# Designing a minibinder against a Spirochaetales Rpn family protein

The binder covers a mostly helical surface of the target, an Rpn family recombination-promoting nuclease/putative transposase from Spirochaetales. Two stretches distant in sequence form this surface, which mixes hydrophobic patches with glutamines and charged side chains. All structures and binding effects here are computed, not measured.

Target sequence: MNYQYLTKEQEQQLALEEKWEKATLANNFIFYKVMRHHLDACKHLIEMLLKIEIEKMEMHNEEVIEIDFDSKGIRLDVFVKDKNKMYDIELQATDTKELPERSRYYQALMDLDTLKSGQTYKELKDSHIIFICLDDIFKKELPVYTFEYICEEDGKTKLNDRAIKHFFIAETCARMIEDEEIRSFFQFLISNKPSNEYTADLDKYVFDAKHNMQWRVQYMTWERQRAYDLEAGIAIGEKRGEHNKAVENAKNFLREGDSPEKIARCVGLSLEEVQKLAEEVQAQRK

Starting binder, 63 residues: MSQNDMTEEELLNELFSFTPKISKLPEEKQKADILSLYRLLGGTLSDEEFMKIADEFFARKRQ

Structure prediction before any mutation:
Amino acid sequence: MNYQYLTKEQEQQLALEEKWEKATLANNFIFYKVMRHHLDACKHLIEMLLKIEIEKMEMHNEEVIEIDFDSKGIRLDVFVKDKNKMYDIELQATDTKELPERSRYYQALMDLDTLKSGQTYKELKDSHIIFICLDDIFKKELPVYTFEYICEEDGKTKLNDRAIKHFFIAETCARMIEDEEIRSFFQFLISNKPSNEYTADLDKYVFDAKHNMQWRVQYMTWERQRAYDLEAGIAIGEKRGEHNKAVENAKNFLREGDSPEKIARCVGLSLEEVQKLAEEVQAQRK
Amino acid sequence: MSQNDMTEEELLNELFSFTPKISKLPEEKQKADILSLYRLLGGTLSDEEFMKIADEFFARKRQ
Repeated sequence: MNYQYLTKEQEQQLALEEKWEKATLANNFIFYKVMRHHLDACKHLIEMLLKIEIEKMEMHNEEVIEIDFDSKGIRLDVFVKDKNKMYDIELQATDTKELPERSRYYQALMDLDTLKSGQTYKELKDSHIIFICLDDIFKKELPVYTFEYICEEDGKTKLNDRAIKHFFIAETCARMIEDEEIRSFFQFLISNKPSNEYTADLDKYVFDAKHNMQWRVQYMTWERQRAYDLEAGIAIGEKRGEHNKAVENAKNFLREGDSPEKIARCVGLSLEEVQKLAEEVQAQRK
Repeated sequence: MSQNDMTEEELLNELFSFTPKISKLPEEKQKADILSLYRLLGGTLSDEEFMKIADEFFARKRQ
């Protein structure tokens, strides 16, 4: 092989291998695998972040990494439950600009999973969405943002619908959060340097994850599928935009009196489509 | 303990079990994608040998 001329496929392979070799707990796939497969580490993380004690926690569902092709991207959240509470935790590596809306969507899915036919709404579990964010999407320099509904008119009365959203900003937590155990976890997340028993355990789990060849194959499969998903979404958007412009141009030519047959050839629409547009333009003139 | 090396059979089993869980591609594109990734991960079967195995896997899955 000539090292000056790598194929596109060879370049993609090198990039994937480099990403995997550099991966730490701050990689969302690694975070998901570690927390999914070490429930006691996940339990401790949630207890520490929310300052609660959980007696018994279990995974809500079987492990499935699913791609939501309709609009939402890949879900790498860890969905766990307690007797009276449900927790969803995810590491968010980049600001997708949709995280607030995704938090609303995830909480709705949690509620649908919880409440069955014939149960009253009081049987809903308390729901907690926990995002560990590498970027401060709110830009207010707080280590933690905790959201629940508050009455707008008085700024004090809480709705108490038992749905709470938590955003932990990794760099800010590592620098300034007062709780030493929480600060140590985020320092580990940023630096990949363990400093206590918990982060030493996490470091071992990350090492084991990176040496799991099945998970390496899954990661590479998952990254390729994300690339196809992105390409398909871009292609659909370009095709829709081209079609919308062609329709706009066709309507303009129809208003100028050009024949549908000529317009179809010139704008790249079928004659049938242009004829339907002609009917539409004529109806609008009434 | 994690495995540092996969056998040929383990690699094929992982690729064919995982890709259908996360892909919306048509079956023929899934086979092509799996072949491409199989090569990137150091797989050594010929395309003909690989496609024979791929066809057997997807035939079994349809049952």

Binder helix 1 initially lies along target V217, Q218, T221 and W222, and the following loop reaches target Q225 and Y228. Helix 2 bridges target M220 and R224 to E9 and Q13. Each trial mutates the template, the best design so far, and is compared with it.

## Trial 1: L15V and L25F

L15V and L25F together are expected to reduce affinity sharply. In the template, L15 in helix 1 rests on target V217, and L25 in the loop meets target Y228. The variant cannot be placed reliably, so the effects of the shorter valine and bulkier phenylalanine cannot be separated. Both are discarded.

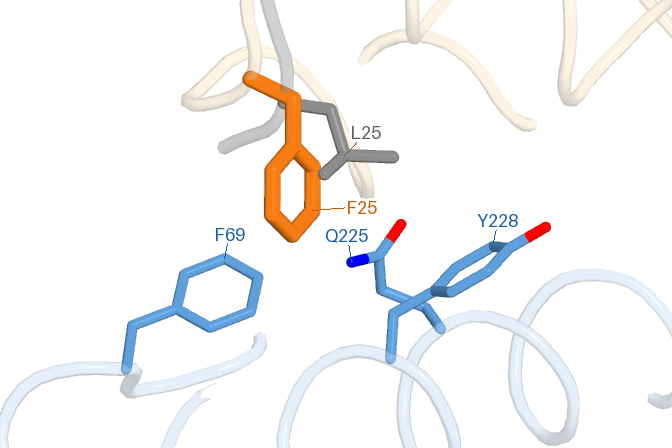
L25F overlaid on the template's pose near target F69, Q225 and Y228, with the old side chain gray, the new one orange and target residues blue. Dashes in these pictures mark polar contacts in a single prediction; the text goes by what most predictions agree on, which may be fewer bonds.

## Trial 2: I22V

With I22V, predicted affinity is much lower. Binder I22 in helix 1 sits against target T221, W222 and Q225. Valine is just one carbon smaller, yet the model finds no convincing binding position. This template may depend on that extra packing, though no new contacts are available to confirm it. I22 stays.

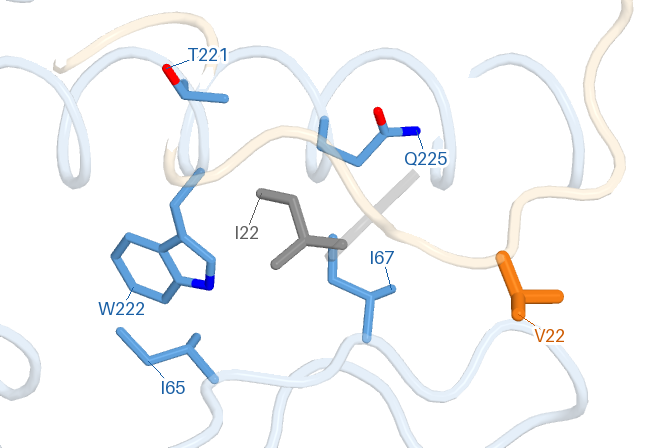
I22V overlaid on the template's pose beside target I65, I67, T221, W222 and Q225.

## Trial 3: E14Y and F18Y

E14Y with F18Y, both in helix 1, gives a better predicted binder. Like the glutamate, Y14 touches target Q214 and V217 and hydrogen-bonds to Q218. Y18 keeps the phenylalanine's contacts with target Q218 and T221 and adds a hydrogen bond to W222. A ring with a hydroxyl plausibly suits this partly polar surface.

The pose also shifts: binder T19 and the K24 backbone gain hydrogen bonds to target T221 and Q225 respectively, while binder S23 and D33 lose theirs to Q225 and Y228. Both tyrosines enter the template.

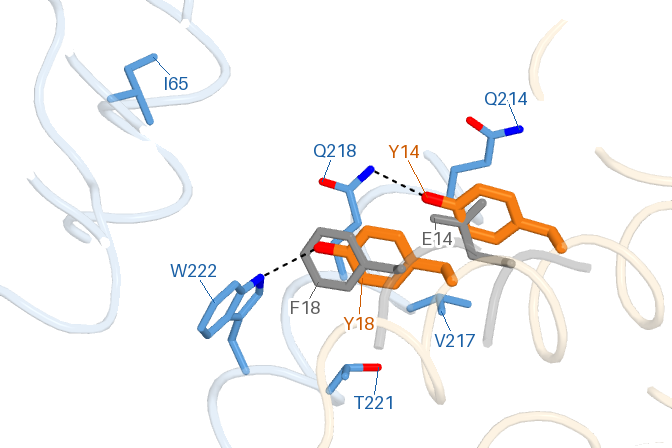
E14Y and F18Y with target I65, Q214, V217, Q218, T221 and W222.

## Trial 4: S23Y

The modelled interaction gets much stronger with S23Y. The loop serine only grazes target Q225, whereas tyrosine lies across T221, R224 and Q225, probably filling space that serine leaves empty. Binder K24 also gains a salt bridge to target D229, and binder D33 recovers its hydrogen bond to Y228, although T19 loses its bond to T221. Y23 is carried forward.

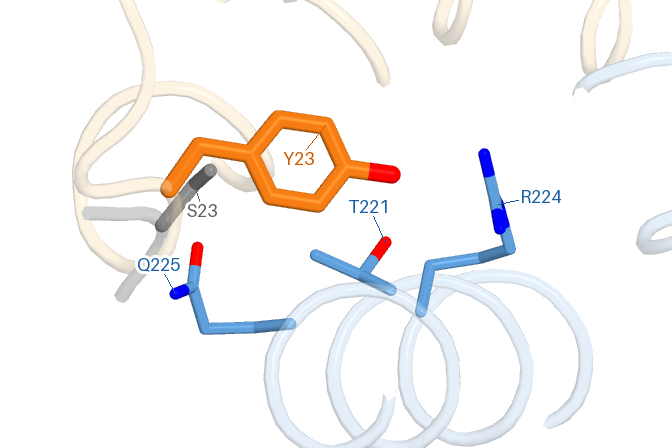
S23Y with target T221, R224 and Q225.

## Trial 5: Q3W and T19Q

Combining Q3W and T19Q is expected to hurt badly. Binder Q3, in the N-terminal loop, has no lasting target contact, while T19 in helix 1 leans on target T221. Glutamine may fit there less well than compact threonine, but the variant's placement is uncertain and the tryptophan could equally be responsible. Neither is kept.

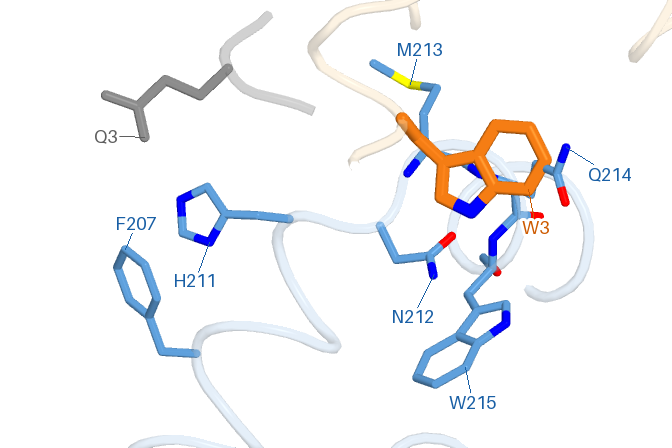
Q3W overlaid on the template's pose near target F207, H211, N212, M213, Q214 and W215.

## Trial 6: Y14L

Y14L makes a far poorer predicted binder. It removes the tyrosine that covers target Q214 and V217 and bonds to Q218, and no dependable pose results. Glutamate and tyrosine both make that hydrogen bond and leucine cannot, suggesting that this position needs a polar tip. Y14 stays.

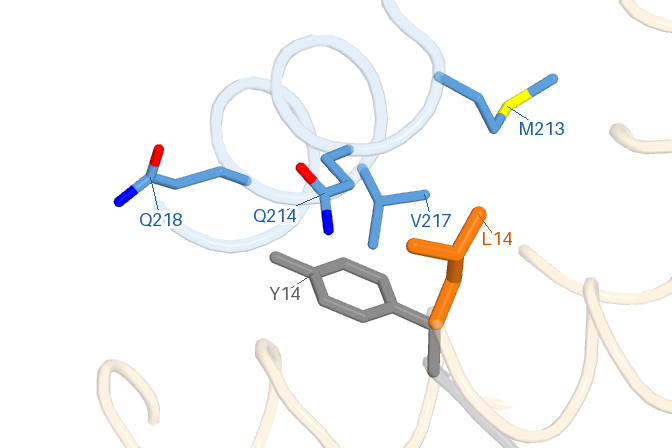
Y14L with target M213, Q214, V217 and Q218.

## Trial 7: M6P and L40F

Predicted affinity is lower with M6P and L40F. In the N-terminal loop, proline keeps methionine's contact with target M213 but gives up Q214. In helix 2, phenylalanine trades leucine's partners, target Q13 and L14, for E17 and M220. Binder N4 also loses its hold on target H211 and N212, perhaps because proline constrains the loop, though either mutation could contribute. The template is unchanged.

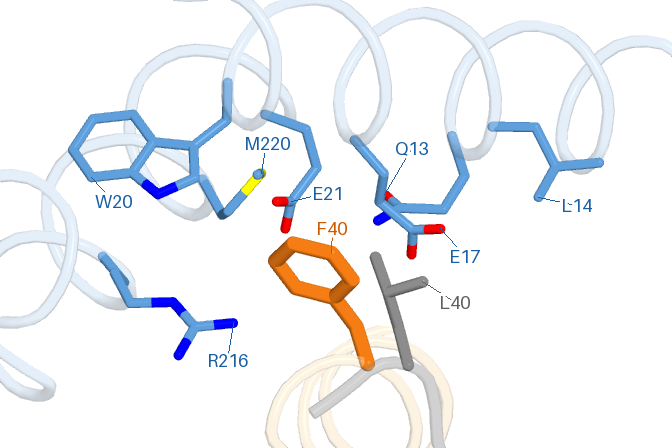
L40F with target Q13, L14, E17, W20, E21, R216 and M220.

## Trial 8: Q3M and L15I

The pair Q3M and L15I is expected to reduce affinity greatly. Binder Q3 has no regular partner, while L15 contacts target V217. Isoleucine branches closer to the backbone and may sit less comfortably in helix 1, but the variant has no trustworthy pose to show which change matters. Both are dropped.

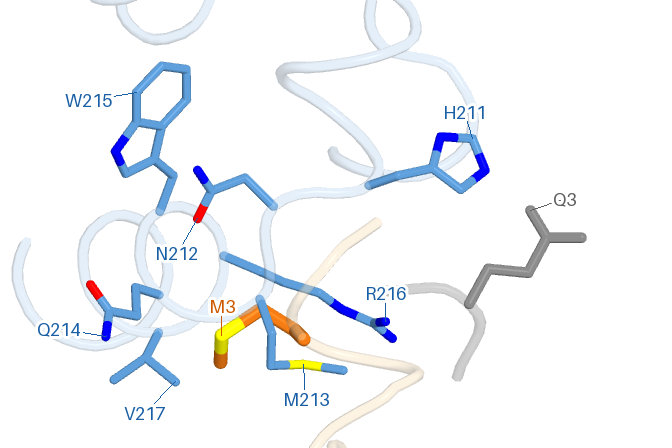
Q3M overlaid on the template's pose near target H211, N212, M213, Q214, W215, R216 and V217.

## Trial 9: Q3M and D33S

Q3M with D33S leaves the modelled interaction much weaker. Unlike Q3, binder D33 in helix 2 is well connected, with a salt bridge to target R224 and hydrogen bonds to Q13 and Y228. Uncharged serine cannot form the salt bridge, a plausible cause, although the variant's pose is unresolved and Q3M is never tested alone. Neither is adopted.

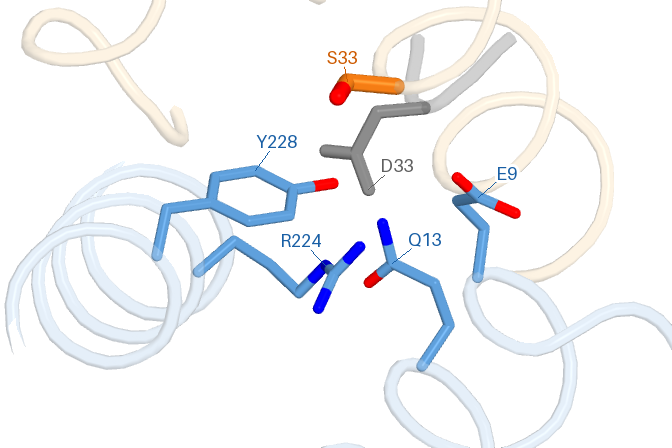
D33S overlaid on the template's pose near target E9, Q13, R224 and Y228.

## Trial 10: D33W and L41D

With D33W and L41D in helix 2, predicted affinity is far lower. Tryptophan removes the charge that pairs with target R224. Aspartate puts a charge where leucine lies against target M213 and R216. Either could disrupt the interface, and the model settles on no clear arrangement. The template stands.

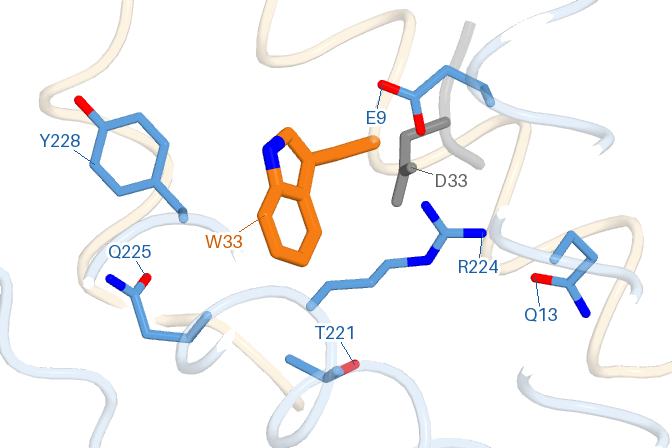
D33W with target E9, Q13, T221, R224, Q225 and Y228.

## Trial 11: I22V and S36T

Together, I22V and S36T are expected to enhance affinity. V22 keeps all three of isoleucine's partners, target T221, W222 and Q225. In helix 2, serine only brushes target Q10 and Q13, while threonine settles against both, presumably through its extra methyl group. The improvement comes even though binder K24 loses its salt bridge to target D229.

I22V alone is strongly unfavorable in trial 2, so its effect may depend on the tyrosines added since, or T36 may offset a cost. Both mutations join the template.

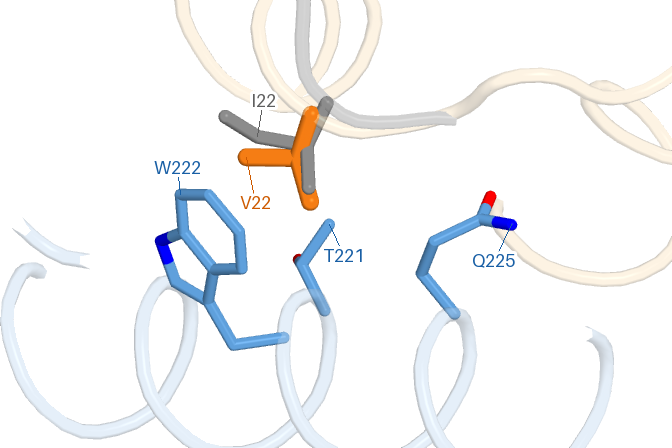
I22V with target T221, W222 and Q225.

## Trial 12: Y18F

Reverting with Y18F gives a poorer predicted binder. Phenylalanine still touches target Q218 and picks up T221, but loses the contact and hydrogen bond with W222. Only a hydroxyl differs, which supports a role for that bond. Y18 is retained.

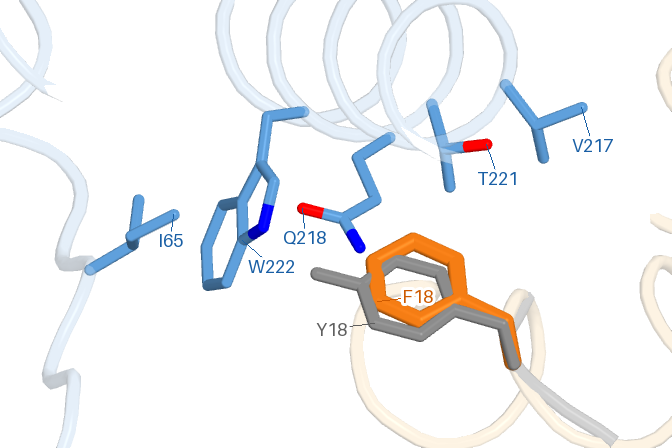
Y18F with target I65, V217, Q218, T221 and W222.

## Trial 13: L15I and L41A

L15I plus L41A is expected to hurt considerably. I15 still meets target V217, but A41 scarcely reaches target M213 and R216, which leucine covers. Binder D33 and L40 also lose interactions with target Q13, while the loop after helix 1 gains contacts with Y228. Lost bulk at position 41 is a likely cause, though L15I is not ruled out. Both are rejected.

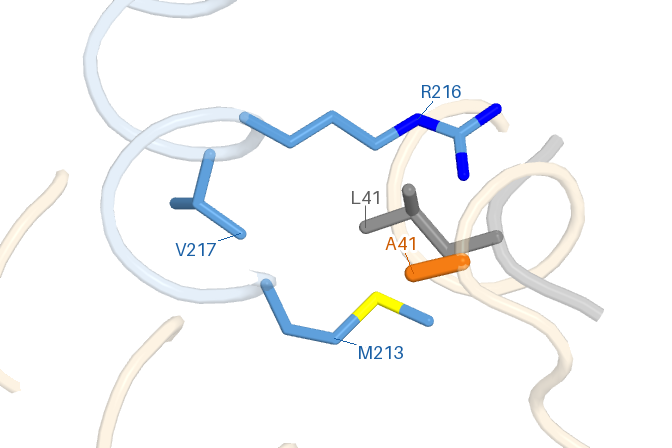
L41A with target M213, R216 and V217.

## Trial 14: L11W and Y23N

The modelled interaction gets weaker with L11W and Y23N. In helix 1, tryptophan makes fuller contact with target M213 than leucine does. Asparagine, however, gives up target T221 and R224 and only skims Q225, and neighboring binder K24 and L25 lose their links to Q225 and Y228. The resemblance to S23 suggests that losing the ring is the main cost. Neither mutation is kept.

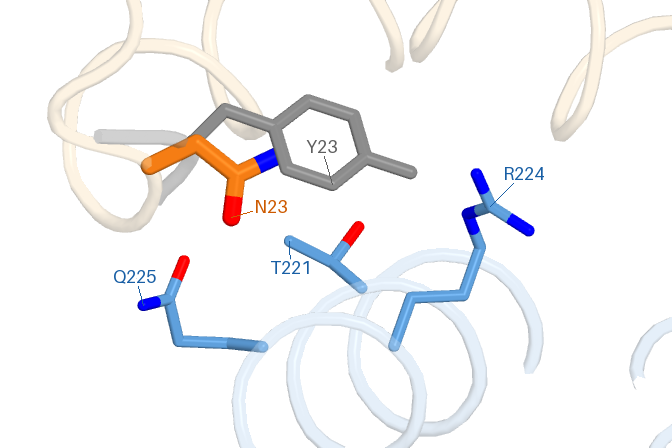
Y23N with target T221, R224 and Q225.

## Trial 15: V22R

Predicted affinity is much lower for V22R, which cannot be positioned with confidence. Valine nestles against target T221, W222 and Q225. A long, charged arginine is probably hard to accommodate there, and target R224 nearby may repel it. V22 stays.

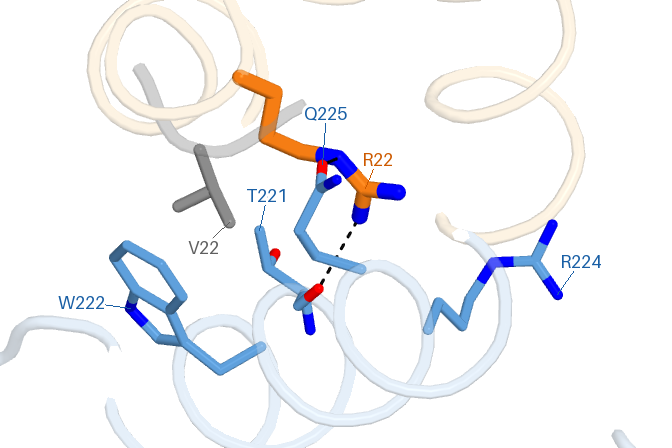
V22R with target T221, W222, R224 and Q225.

## Trial 16: N4K and T19F

N4K with T19F yields a far poorer predicted binder. Binder N4 hydrogen-bonds to the backbone of target H211 and N212, a geometry lysine may not reproduce. Phenylalanine could crowd target T221, which T19 touches. With no credible pose, both explanations remain tentative. The template is unchanged.

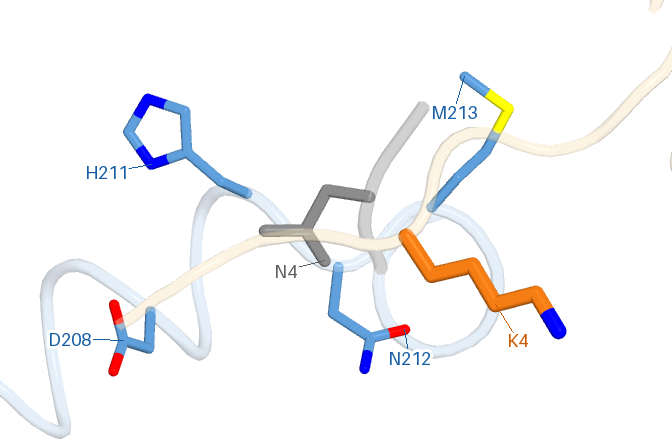
N4K with target D208, H211, N212 and M213.

## The resulting design

The best design comes from trial 11 and carries E14Y, F18Y, I22V, S23Y and S36T. Its interface is modelled confidently, and its predicted affinity is much higher than the starting binder's.

Final sequence: MSQNDMTEEELLNYLFSYTPKVYKLPEEKQKADILTLYRLLGGTLSDEEFMKIADEFFARKRQ

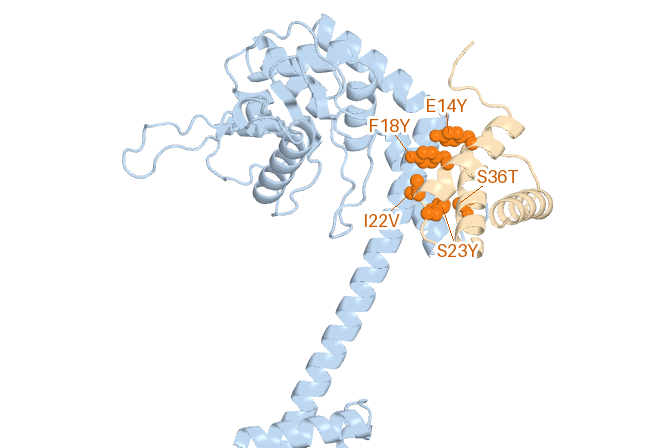
The whole final complex, with the target pale blue, the binder pale orange and side chains that differ from the start as orange spheres.

## What this target wants from a binder

Along the target helix from Q214 to Q225, the predictions favor tyrosines at binder positions 14, 18 and 23. The first two combine packing with hydrogen bonds to target Q218 and W222, and the third spans T221, R224 and Q225. Position 22 suits a compact hydrophobic side chain, with valine's success depending on context. Single mutations argue against leucine at 14, phenylalanine at 18, arginine at 22 and serine at 23.

Evidence elsewhere comes from paired mutations and is less certain. In helix 2, the predictions favor aspartate at 33 opposite target R224, threonine at 36 against Q10 and Q13, and leucines at 40 and 41. They also favor keeping binder N4 against the target backbone at H211 and N212, L15 on V217 and T19 on T221. Removing the charge at 33, or putting a tiny or acidic side chain at 41, is best avoided.